The surface this nanobody covers combines a helical patch, rich in arginine and edged with hydrophobic side chains, with a loop that offers backbone groups for hydrogen bonding and the side of a neighbouring strand. It belongs to a CBS domain protein from Cocleimonas.

Target sequence: MKTINQILDVKGNQVYVTTPETCVIDAVKEMAKMKCGALIVLQESDIVGVITEQDFTRRVLLNDLDTNKTKVGEVMSSEVAVIEPQKTVSEGMAIMTDKRIRHLPVIDSNNDLIGIISIGDLVKEVIAEQETIIGQLEQYIHS

Starting nanobody (VHH) sequence: EVQLVESGGGLVQAGGSLRLSCVASGISIQYNDAAWYRQPPGNERDWVATIGLRRTFYADSVKGRFTVSRDNAKNTLYLQMNSLEPEDTATYYCWDKDDLIWGQGTLVTVSS

The two are predicted to dock like this:
Amino acid sequence: MKTINQILDVKGNQVYVTTPETCVIDAVKEMAKMKCGALIVLQESDIVGVITEQDFTRRVLLNDLDTNKTKVGEVMSSEVAVIEPQKTVSEGMAIMTDKRIRHLPVIDSNNDLIGIISIGDLVKEVIAEQETIIGQLEQYIHS
Amino acid sequence: EVQLVESGGGLVQAGGSLRLSCVASGISIQYNDAAWYRQPPGNERDWVATIGLRRTFYADSVKGRFTVSRDNAKNTLYLQMNSLEPEDTATYYCWDKDDLIWGQGTLVTVSS
Repeated sequence: MKTINQILDVKGNQVYVTTPETCVIDAVKEMAKMKCGALIVLQESDIVGVITEQDFTRRVLLNDLDTNKTKVGEVMSSEVAVIEPQKTVSEGMAIMTDKRIRHLPVIDSNNDLIGIISIGDLVKEVIAEQETIIGQLEQYIHS
Repeated sequence: EVQLVESGGGLVQAGGSLRLSCVASGISIQYNDAAWYRQPPGNERDWVATIGLRRTFYADSVKGRFTVSRDNAKNTLYLQMNSLEPEDTATYYCWDKDDLIWGQGTLVTVSS
């Protein structure tokens, strides 16, 4: 089973960030521009939250909050689960399932933010591994 | 039934203090992100403060005057409001951001 670091080697180490004082509409525009579903919220270099497209839909739009006045800090998730790069894909999926989250910032041994992974990144890897196993079984059957 | 119920509002003179309570029933708010919002008469709902597990955040207009806290044993969120000003007059709502549940509001009127 691959590690989180191996996923980042393929995906890239790009992490898109915002601040609690950023207007939520500008954060969503950044997500659209960068084609990502989540931004890490930093305050004075500390990770203080995560904001996602789902947060915008559920917490802003469906609650009739003003998109031009609402700040990221108002609607972000302030409990941020992280993962170390040596953890496995299975461990990442377990954290996401247990905490019902879809994104995990990756923090190295120096406490540096080195990437972000999504549930889609992990599912893609699980599917690829299952296809490899199926191919090996098919070769066994024909041997 | 799942509810958030605010209380503690009332009439107070400028410079005074109030403590608002938000009692949750049917859910636990112990580990949830929760917030206070307020709606001044004739205006839109404004954010006041957020409490998460480790950090609190405040609107600039209330920093240093308001404190948000949580009592897990009572499943209750509090807003301590000090040095109240007439512009603090509003209906105050609590919000469970994780379960997307609002309270019904409690009115605070600050007179000069």

All structures here are models, and each effect on binding comes from computation, with no experiment behind it. Residues are numbered sequentially along each chain, without an antibody numbering scheme.

In the starting model, the binder's CDR3 lies against the target's Arg58, Arg59, Asn63, Leu65 and Val75. From CDR1, Asp33 hydrogen bonds to the target's Ser78, while CDR2 reaches the target's Asp46, Val48, Met76 and Glu79. Framework residues contribute too, with Tyr37, Trp47 and Trp102 resting on the target's Leu65, Glu74 and Asn63, respectively. Each variant carries substitutions in the binder and is compared with the reference, the best design up to that point.

For binding to the target, L53Y in CDR2 is predicted to be inconsequential. Leu53 packs against the target's Glu79, and tyrosine keeps that contact while adding a hydrogen bond from its backbone to the target's Ser78. Elsewhere, the binder's Glu44 loses its salt bridge to the target's Lys69. These changes may offset one another, or each may count for little. The starting design remains the reference.

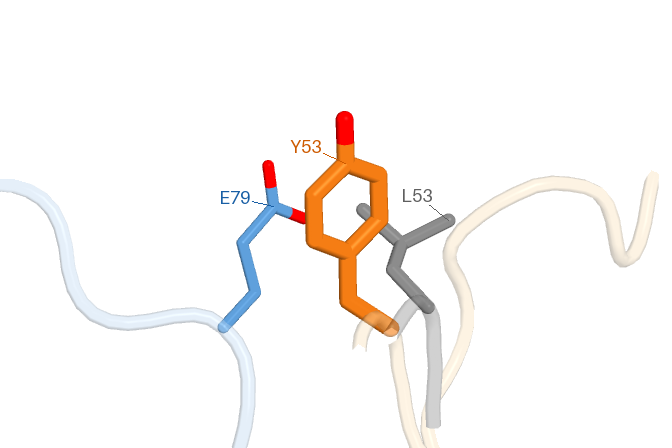
L53Y is shown beside Glu79, with the old side chain in gray, the new one in orange and the target's residues in blue. Each close-up shows one of several predicted models, with close polar atoms joined by dashes; the text follows the consensus of the predictions, so the two can differ.

Pairing Y31N in CDR1 with L53Y probably improves binding, according to the model. Tyr53 again lies against the target's Glu79 and bonds through its backbone to Ser78. Binder position 31 only grazes Glu79, whether it holds tyrosine or the smaller asparagine. Since L53Y alone is neutral, the gain seems to need Y31N, by itself or in combination, although the contacts do not show why. Both substitutions enter the reference.

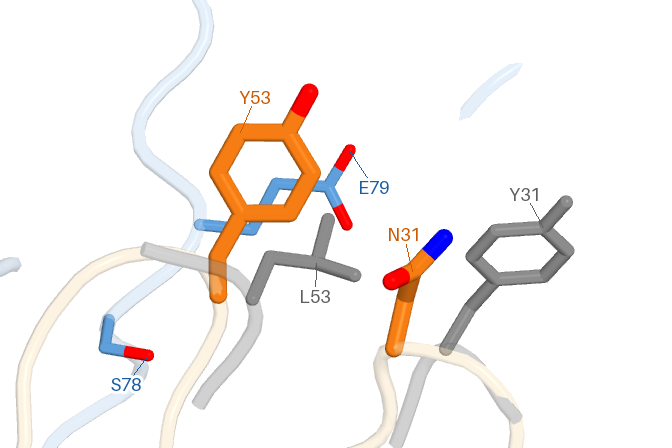
Y31N and L53Y are shown with the target's Ser78 and Glu79.

The K97L variant, modelled in complex with the target, is seemingly a stronger binder. In CDR3, Lys97 hydrogen bonds to the backbone of the target's Glu74 and Met76, but it also holds a positive charge close to the target's Arg59. Leucine gives up those two bonds, keeps the backbone hydrogen bond and packing with Arg59, and adds hydrophobic contact with the target's Val75.

Nearby, the binder's Asp33 exchanges its packing on the target's Ser77 and Ser78 for a salt bridge to Arg59, and the binder's Thr50 now packs against Glu74 and bonds to its backbone. A reasonable inference is that removing the like charge lets Arg59 pair with an acid, which repays the lost hydrogen bonds. K97L is carried forward.

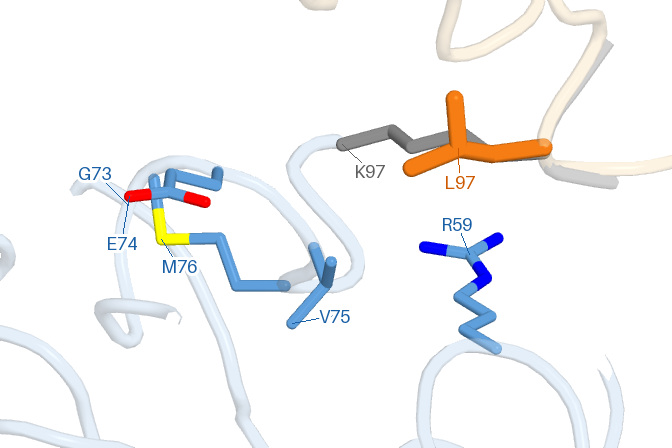
K97L is shown among the target's Arg59, Glu74, Val75 and Met76.

For binding to the target, D33E together with F57Y is predicted to be very harmful. In the reference, Asp33 links the target's Arg59 to both the side chain and the backbone of Ser78, while Phe57 in CDR2 rests on the target's Pro20 and Met76. Glutamate keeps the charge but reaches one carbon farther, and tyrosine brings a hydroxyl to a hydrophobic patch. Either could upset the fit. The variant yields no reliable pose in which to inspect new contacts, and the pair is dropped.

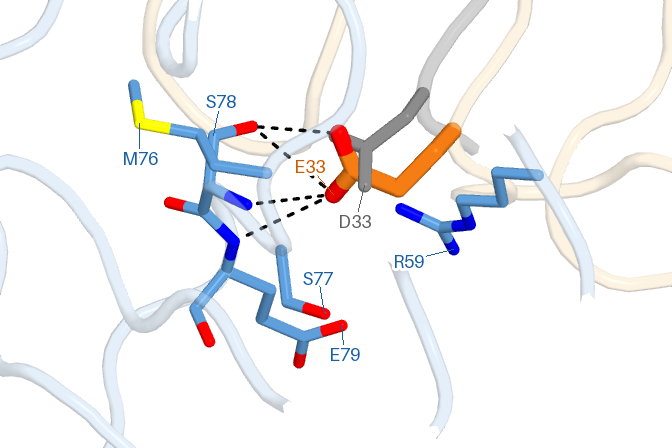
The D33E substitution is shown near the target's Arg59, Ser77 and Ser78.

Combining D33T with L100W probably impairs binding severely, and the calculation finds no convincing placement for the binder. Threonine lacks the charge with which Asp33 pairs with the target's Arg59. In CDR3, Leu100 lies against the target's Arg58 and Arg59, where tryptophan would need much more room. The effects of lost charge and added bulk cannot be separated here, and the reference stands.

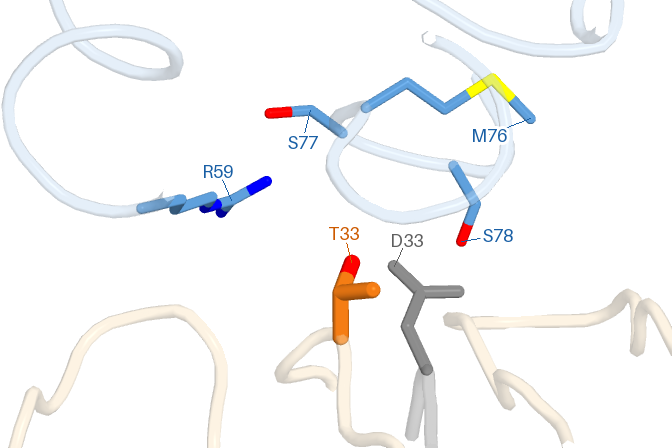
The D33T substitution is shown with the target's Arg59, Met76 and Ser78.

The L100D variant, modelled with the target, is seemingly a far weaker binder. An acid beside the target's Arg58 and Arg59 might look attractive, yet no dependable complex emerges. Arginine has a hydrocarbon stem as well as a charged tip, and leucine can pack against it in a way the short, polar aspartate cannot. This position appears to need a well-fitting nonpolar group more than a complementary charge, so Leu100 stays.

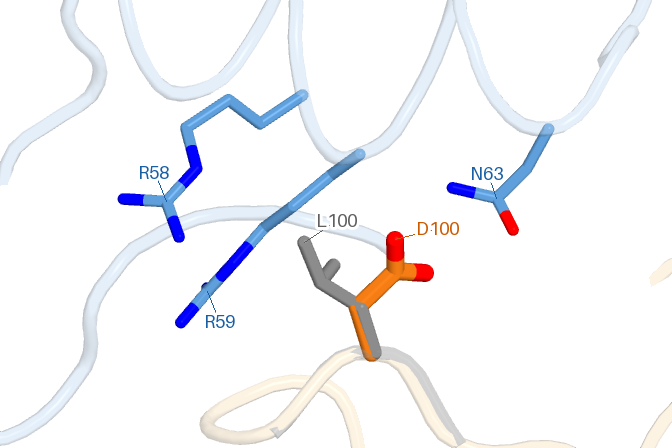
L100D is shown with the target's Arg58, Arg59 and Asn63, with the variant superposed on the reference pose.

For binding to the target, D33H is predicted to be severely harmful, leaving the binder without a well-defined pose. Histidine can form hydrogen bonds, but its ring is bulkier than a carboxylate and carries no negative charge to meet the target's Arg59. Because this substitution is made alone, it gives direct evidence that the model depends on Asp33, presumably for its link between Arg59 and Ser78. Aspartate is retained.

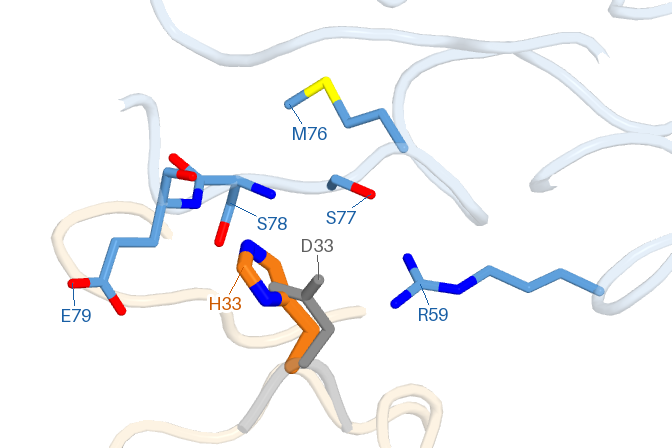
D33H is shown near the target's Arg59 and Ser78, with the variant overlaid on the reference pose.

D98E in CDR3 probably makes no difference to binding in the model. Asp98 forms a salt bridge with the target's Arg59, and glutamate forms the same bridge. With a single flexible partner to reach, this position seems able to absorb the extra carbon. Nothing is gained, however, and the reference keeps Asp98.

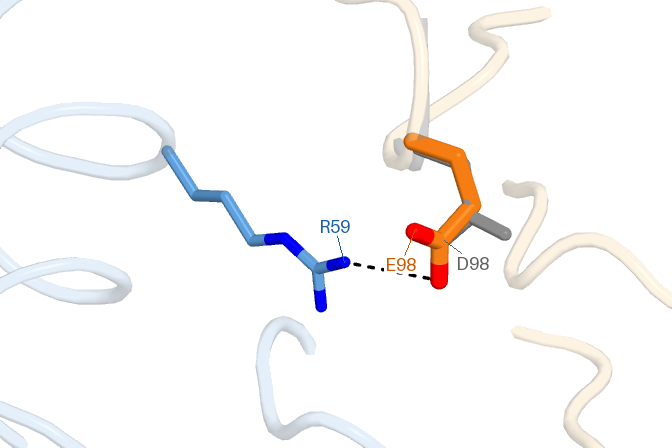
D98E is shown beside the target's Arg59.

The Y53W variant, modelled in complex with the target, is seemingly no different as a binder. In the current reference, Tyr53 packs against the target's Ser78 and Glu79 and makes its backbone hydrogen bond to Ser78. Tryptophan reproduces all of this, but its larger ring system finds no additional partner. Tyr53 remains.

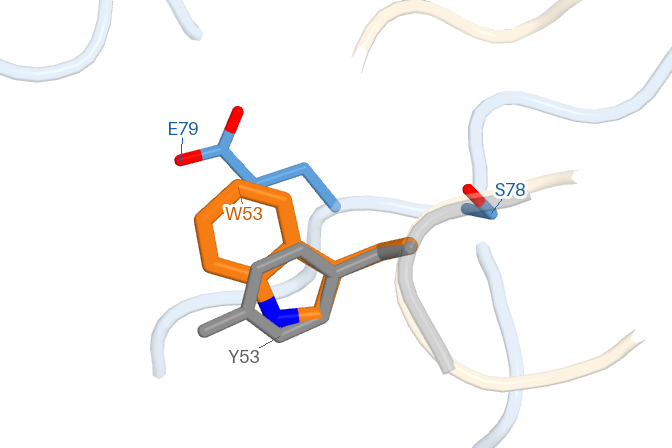
Y53W is shown against the target's Ser78 and Glu79.

For binding to the target, the CDR3 pair W95Q and L97V is predicted to be highly damaging, and no trustworthy pose results. Trp95 spreads across the target's Arg59, Asn63 and Leu65, while Leu97 contacts Arg59 and Val75. Glutamine replaces a broad aromatic surface with a narrow polar one, and valine shortens the neighbouring hydrophobic side chain. Together they plausibly leave the helical patch poorly covered, though the share of each is unknown. Neither is kept.

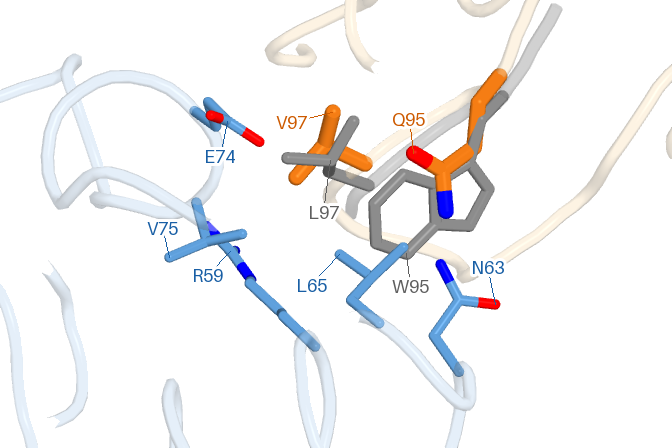
W95Q and L97V are shown with the target's Arg59, Asn63, Leu65 and Val75.

Y53F probably leaves the predicted binding unchanged. Phenylalanine preserves the packing on the target's Ser78 and Glu79, along with the backbone hydrogen bond to Ser78. The only group removed is the tyrosine hydroxyl, which therefore appears to contribute little. The reference is unaltered.

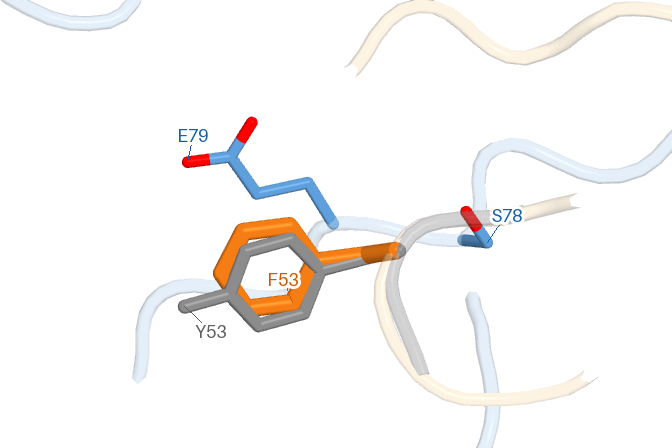
Y53F is shown next to the target's Ser78 and Glu79.

The variant carrying D33N and D98G, modelled with the target, is seemingly a much weaker binder. Both aspartates form salt bridges with the target's Arg59 in the reference. Asparagine has nearly the shape of aspartate without the charge, and glycine removes the side chain and loosens the backbone. The binder no longer settles into a credible pose, which fits a need for negative charge around Arg59 without showing which loss matters more. Both aspartates stay.

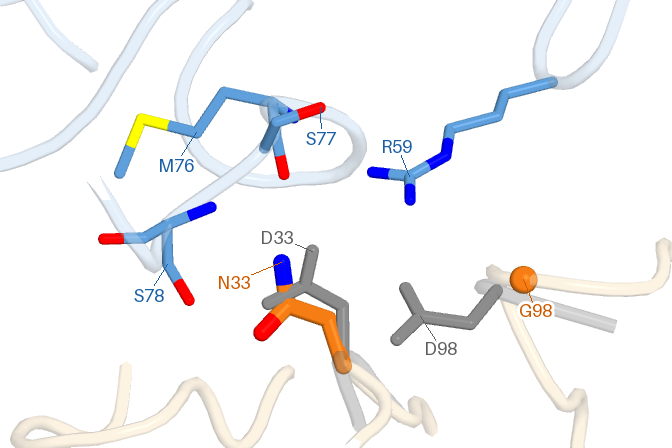
D33N and D98G are shown near the target's Arg59 and Ser78, with the variant placed on the reference pose.

For binding to the target, R55N in CDR2 is predicted to be beneficial. Arg55 makes a salt bridge with the target's Asp46, hydrogen bonds to its Gln43, and packs against Gln43 and Val48. Asparagine retains only the contact with Val48, so the contacts alone do not explain the gain. One possibility is that fixing a long, flexible side chain in place and stripping away its water costs more than its polar bonds return. R55N joins the reference.

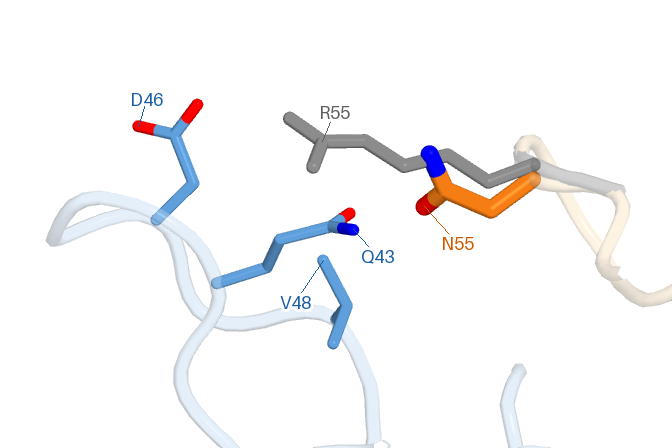
R55N is shown with the target's Gln43, Asp46 and Val48.

F57R probably has no real effect on binding, as computed. Phe57 rests on the target's Pro20 and Met76. Arginine keeps Pro20, exchanges Met76 for the target's Gly73 and adds a salt bridge to its Glu21, while the binder's Asp33 loses some packing against Arg59. This looks like an even trade of hydrophobic contact for a charge pair, and Phe57 is retained.

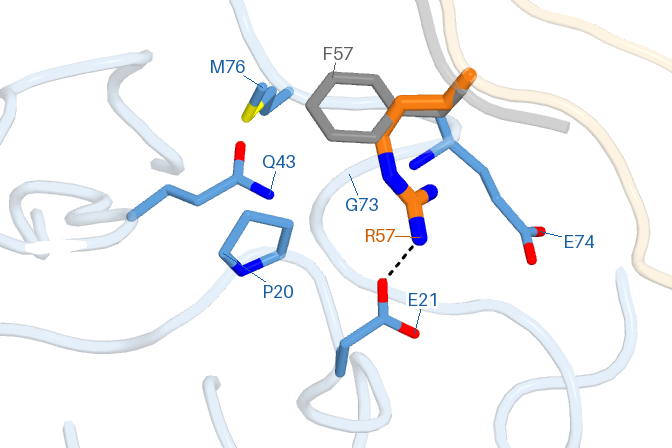
F57R is shown among the target's Pro20, Glu21, Gly73 and Met76.

The Y53R variant, modelled in complex with the target, is seemingly a weaker binder. Arginine keeps the backbone hydrogen bond to the target's Ser78 and the packing on Glu79, and even forms a salt bridge with Glu79. However, it loses the packing that tyrosine makes against Ser78. Leucine also lacks that contact and matches tyrosine in the starting design, so the cost may lie partly in bringing a flexible, strongly hydrated side chain to this loop. Tyr53 stays.

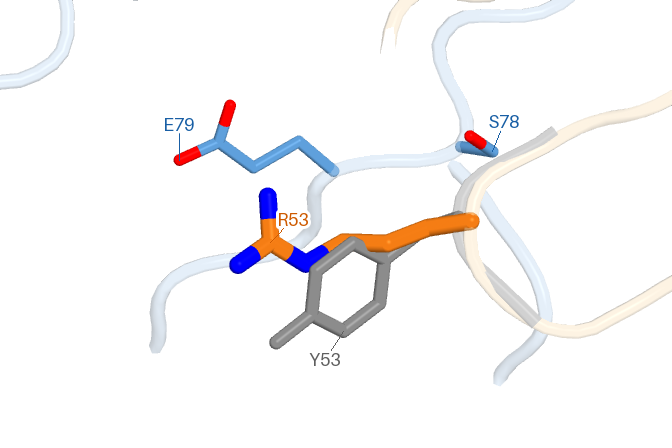
Y53R is shown with the target's Ser78 and Glu79.

For binding to the target, F57T is predicted to be very harmful. Threonine still touches the target's Pro20 and Met76 and also reaches Val48, and the binder's Glu44 regains its salt bridge to the target's Lys69. Against this, the binder's Thr50 no longer packs on Glu74, nor Tyr53 on Ser78. Since the long arginine is tolerated at position 57, a short side chain may be letting CDR2 shift, although these contacts only partly account for so large a drop. The substitution is discarded.

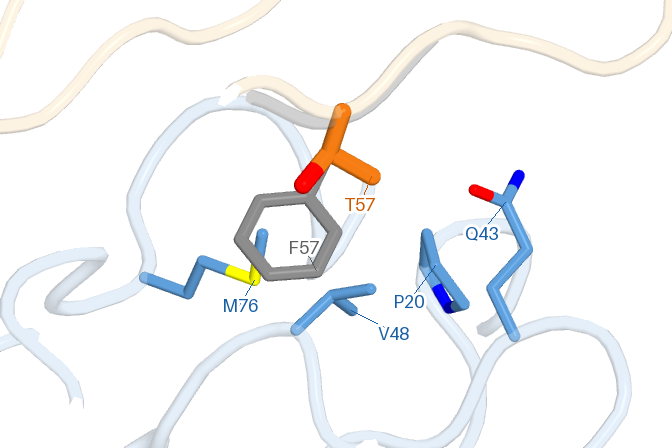
F57T is shown with the target's Pro20, Val48 and Met76, with the reference binder superposed on the new pose.

Y53G probably impairs binding greatly, judging from the model. Glycine makes only glancing contact with the target's Ser78 and loses Glu79. The binder's Gly52 takes over the backbone hydrogen bond to Ser78 and Phe57 gains contact with the target's Val48, but packing is lost between Thr50 and the target's Glu74 and between Trp102 and the target's Asn63. Removing the side chain, and creating consecutive glycines, likely loosens CDR2 and alters how the whole binder sits. The reference keeps Tyr53.

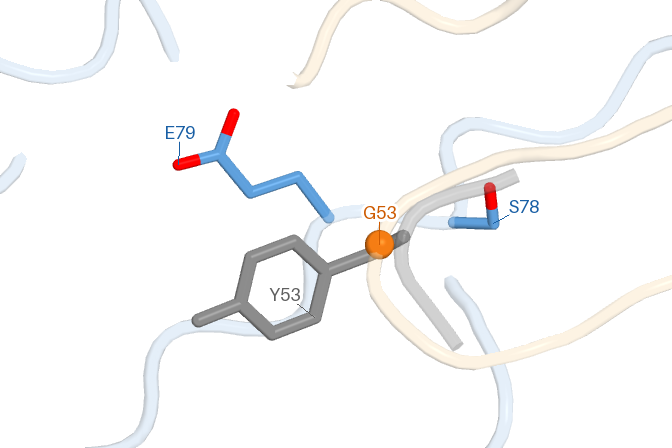
Y53G is shown beside the target's Ser78 and Glu79.

The best design overall carries Y31N, L53Y, R55N and K97L. It is predicted to bind far better than the starting nanobody, with moderate confidence in the modelled interface.

Final sequence: EVQLVESGGGLVQAGGSLRLSCVASGISIQNNDAAWYRQPPGNERDWVATIGYRNTFYADSVKGRFTVSRDNAKNTLYLQMNSLEPEDTATYYCWDLDDLIWGQGTLVTVSS

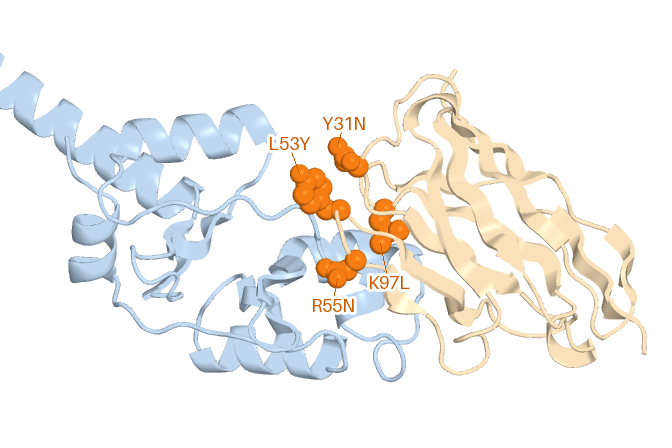
The whole final complex is shown with the target in pale blue, the binder in pale orange and the side chains that differ from the start as orange spheres.

The predictions favor a binder organised around the target's Arg59, with acids to meet its charge and nonpolar side chains to pack alongside it. Binder position 33 is best left as aspartate, which also bonds to the target's Ser78: every variant that changes it fares badly, though only histidine is tried alone. Position 98 accepts either aspartate or glutamate. Leucine is preferred to lysine at 97 and to aspartate at 100, and the models support keeping the Trp95 and Leu97 pair over the helical patch.

In CDR2, the predictions favor a sizeable uncharged side chain at 53 against the target's Ser78 and Glu79, with tyrosine, phenylalanine and tryptophan about equal. Position 57 does well with phenylalanine or arginine over the target's Pro20. Asparagine is favored at 55, and at 31 alongside Tyr53, for reasons the contacts leave open. The models argue against a positive charge beside Arg59, against shrinking 53 to glycine or 57 to threonine, and against choosing a residue merely because it can form a salt bridge.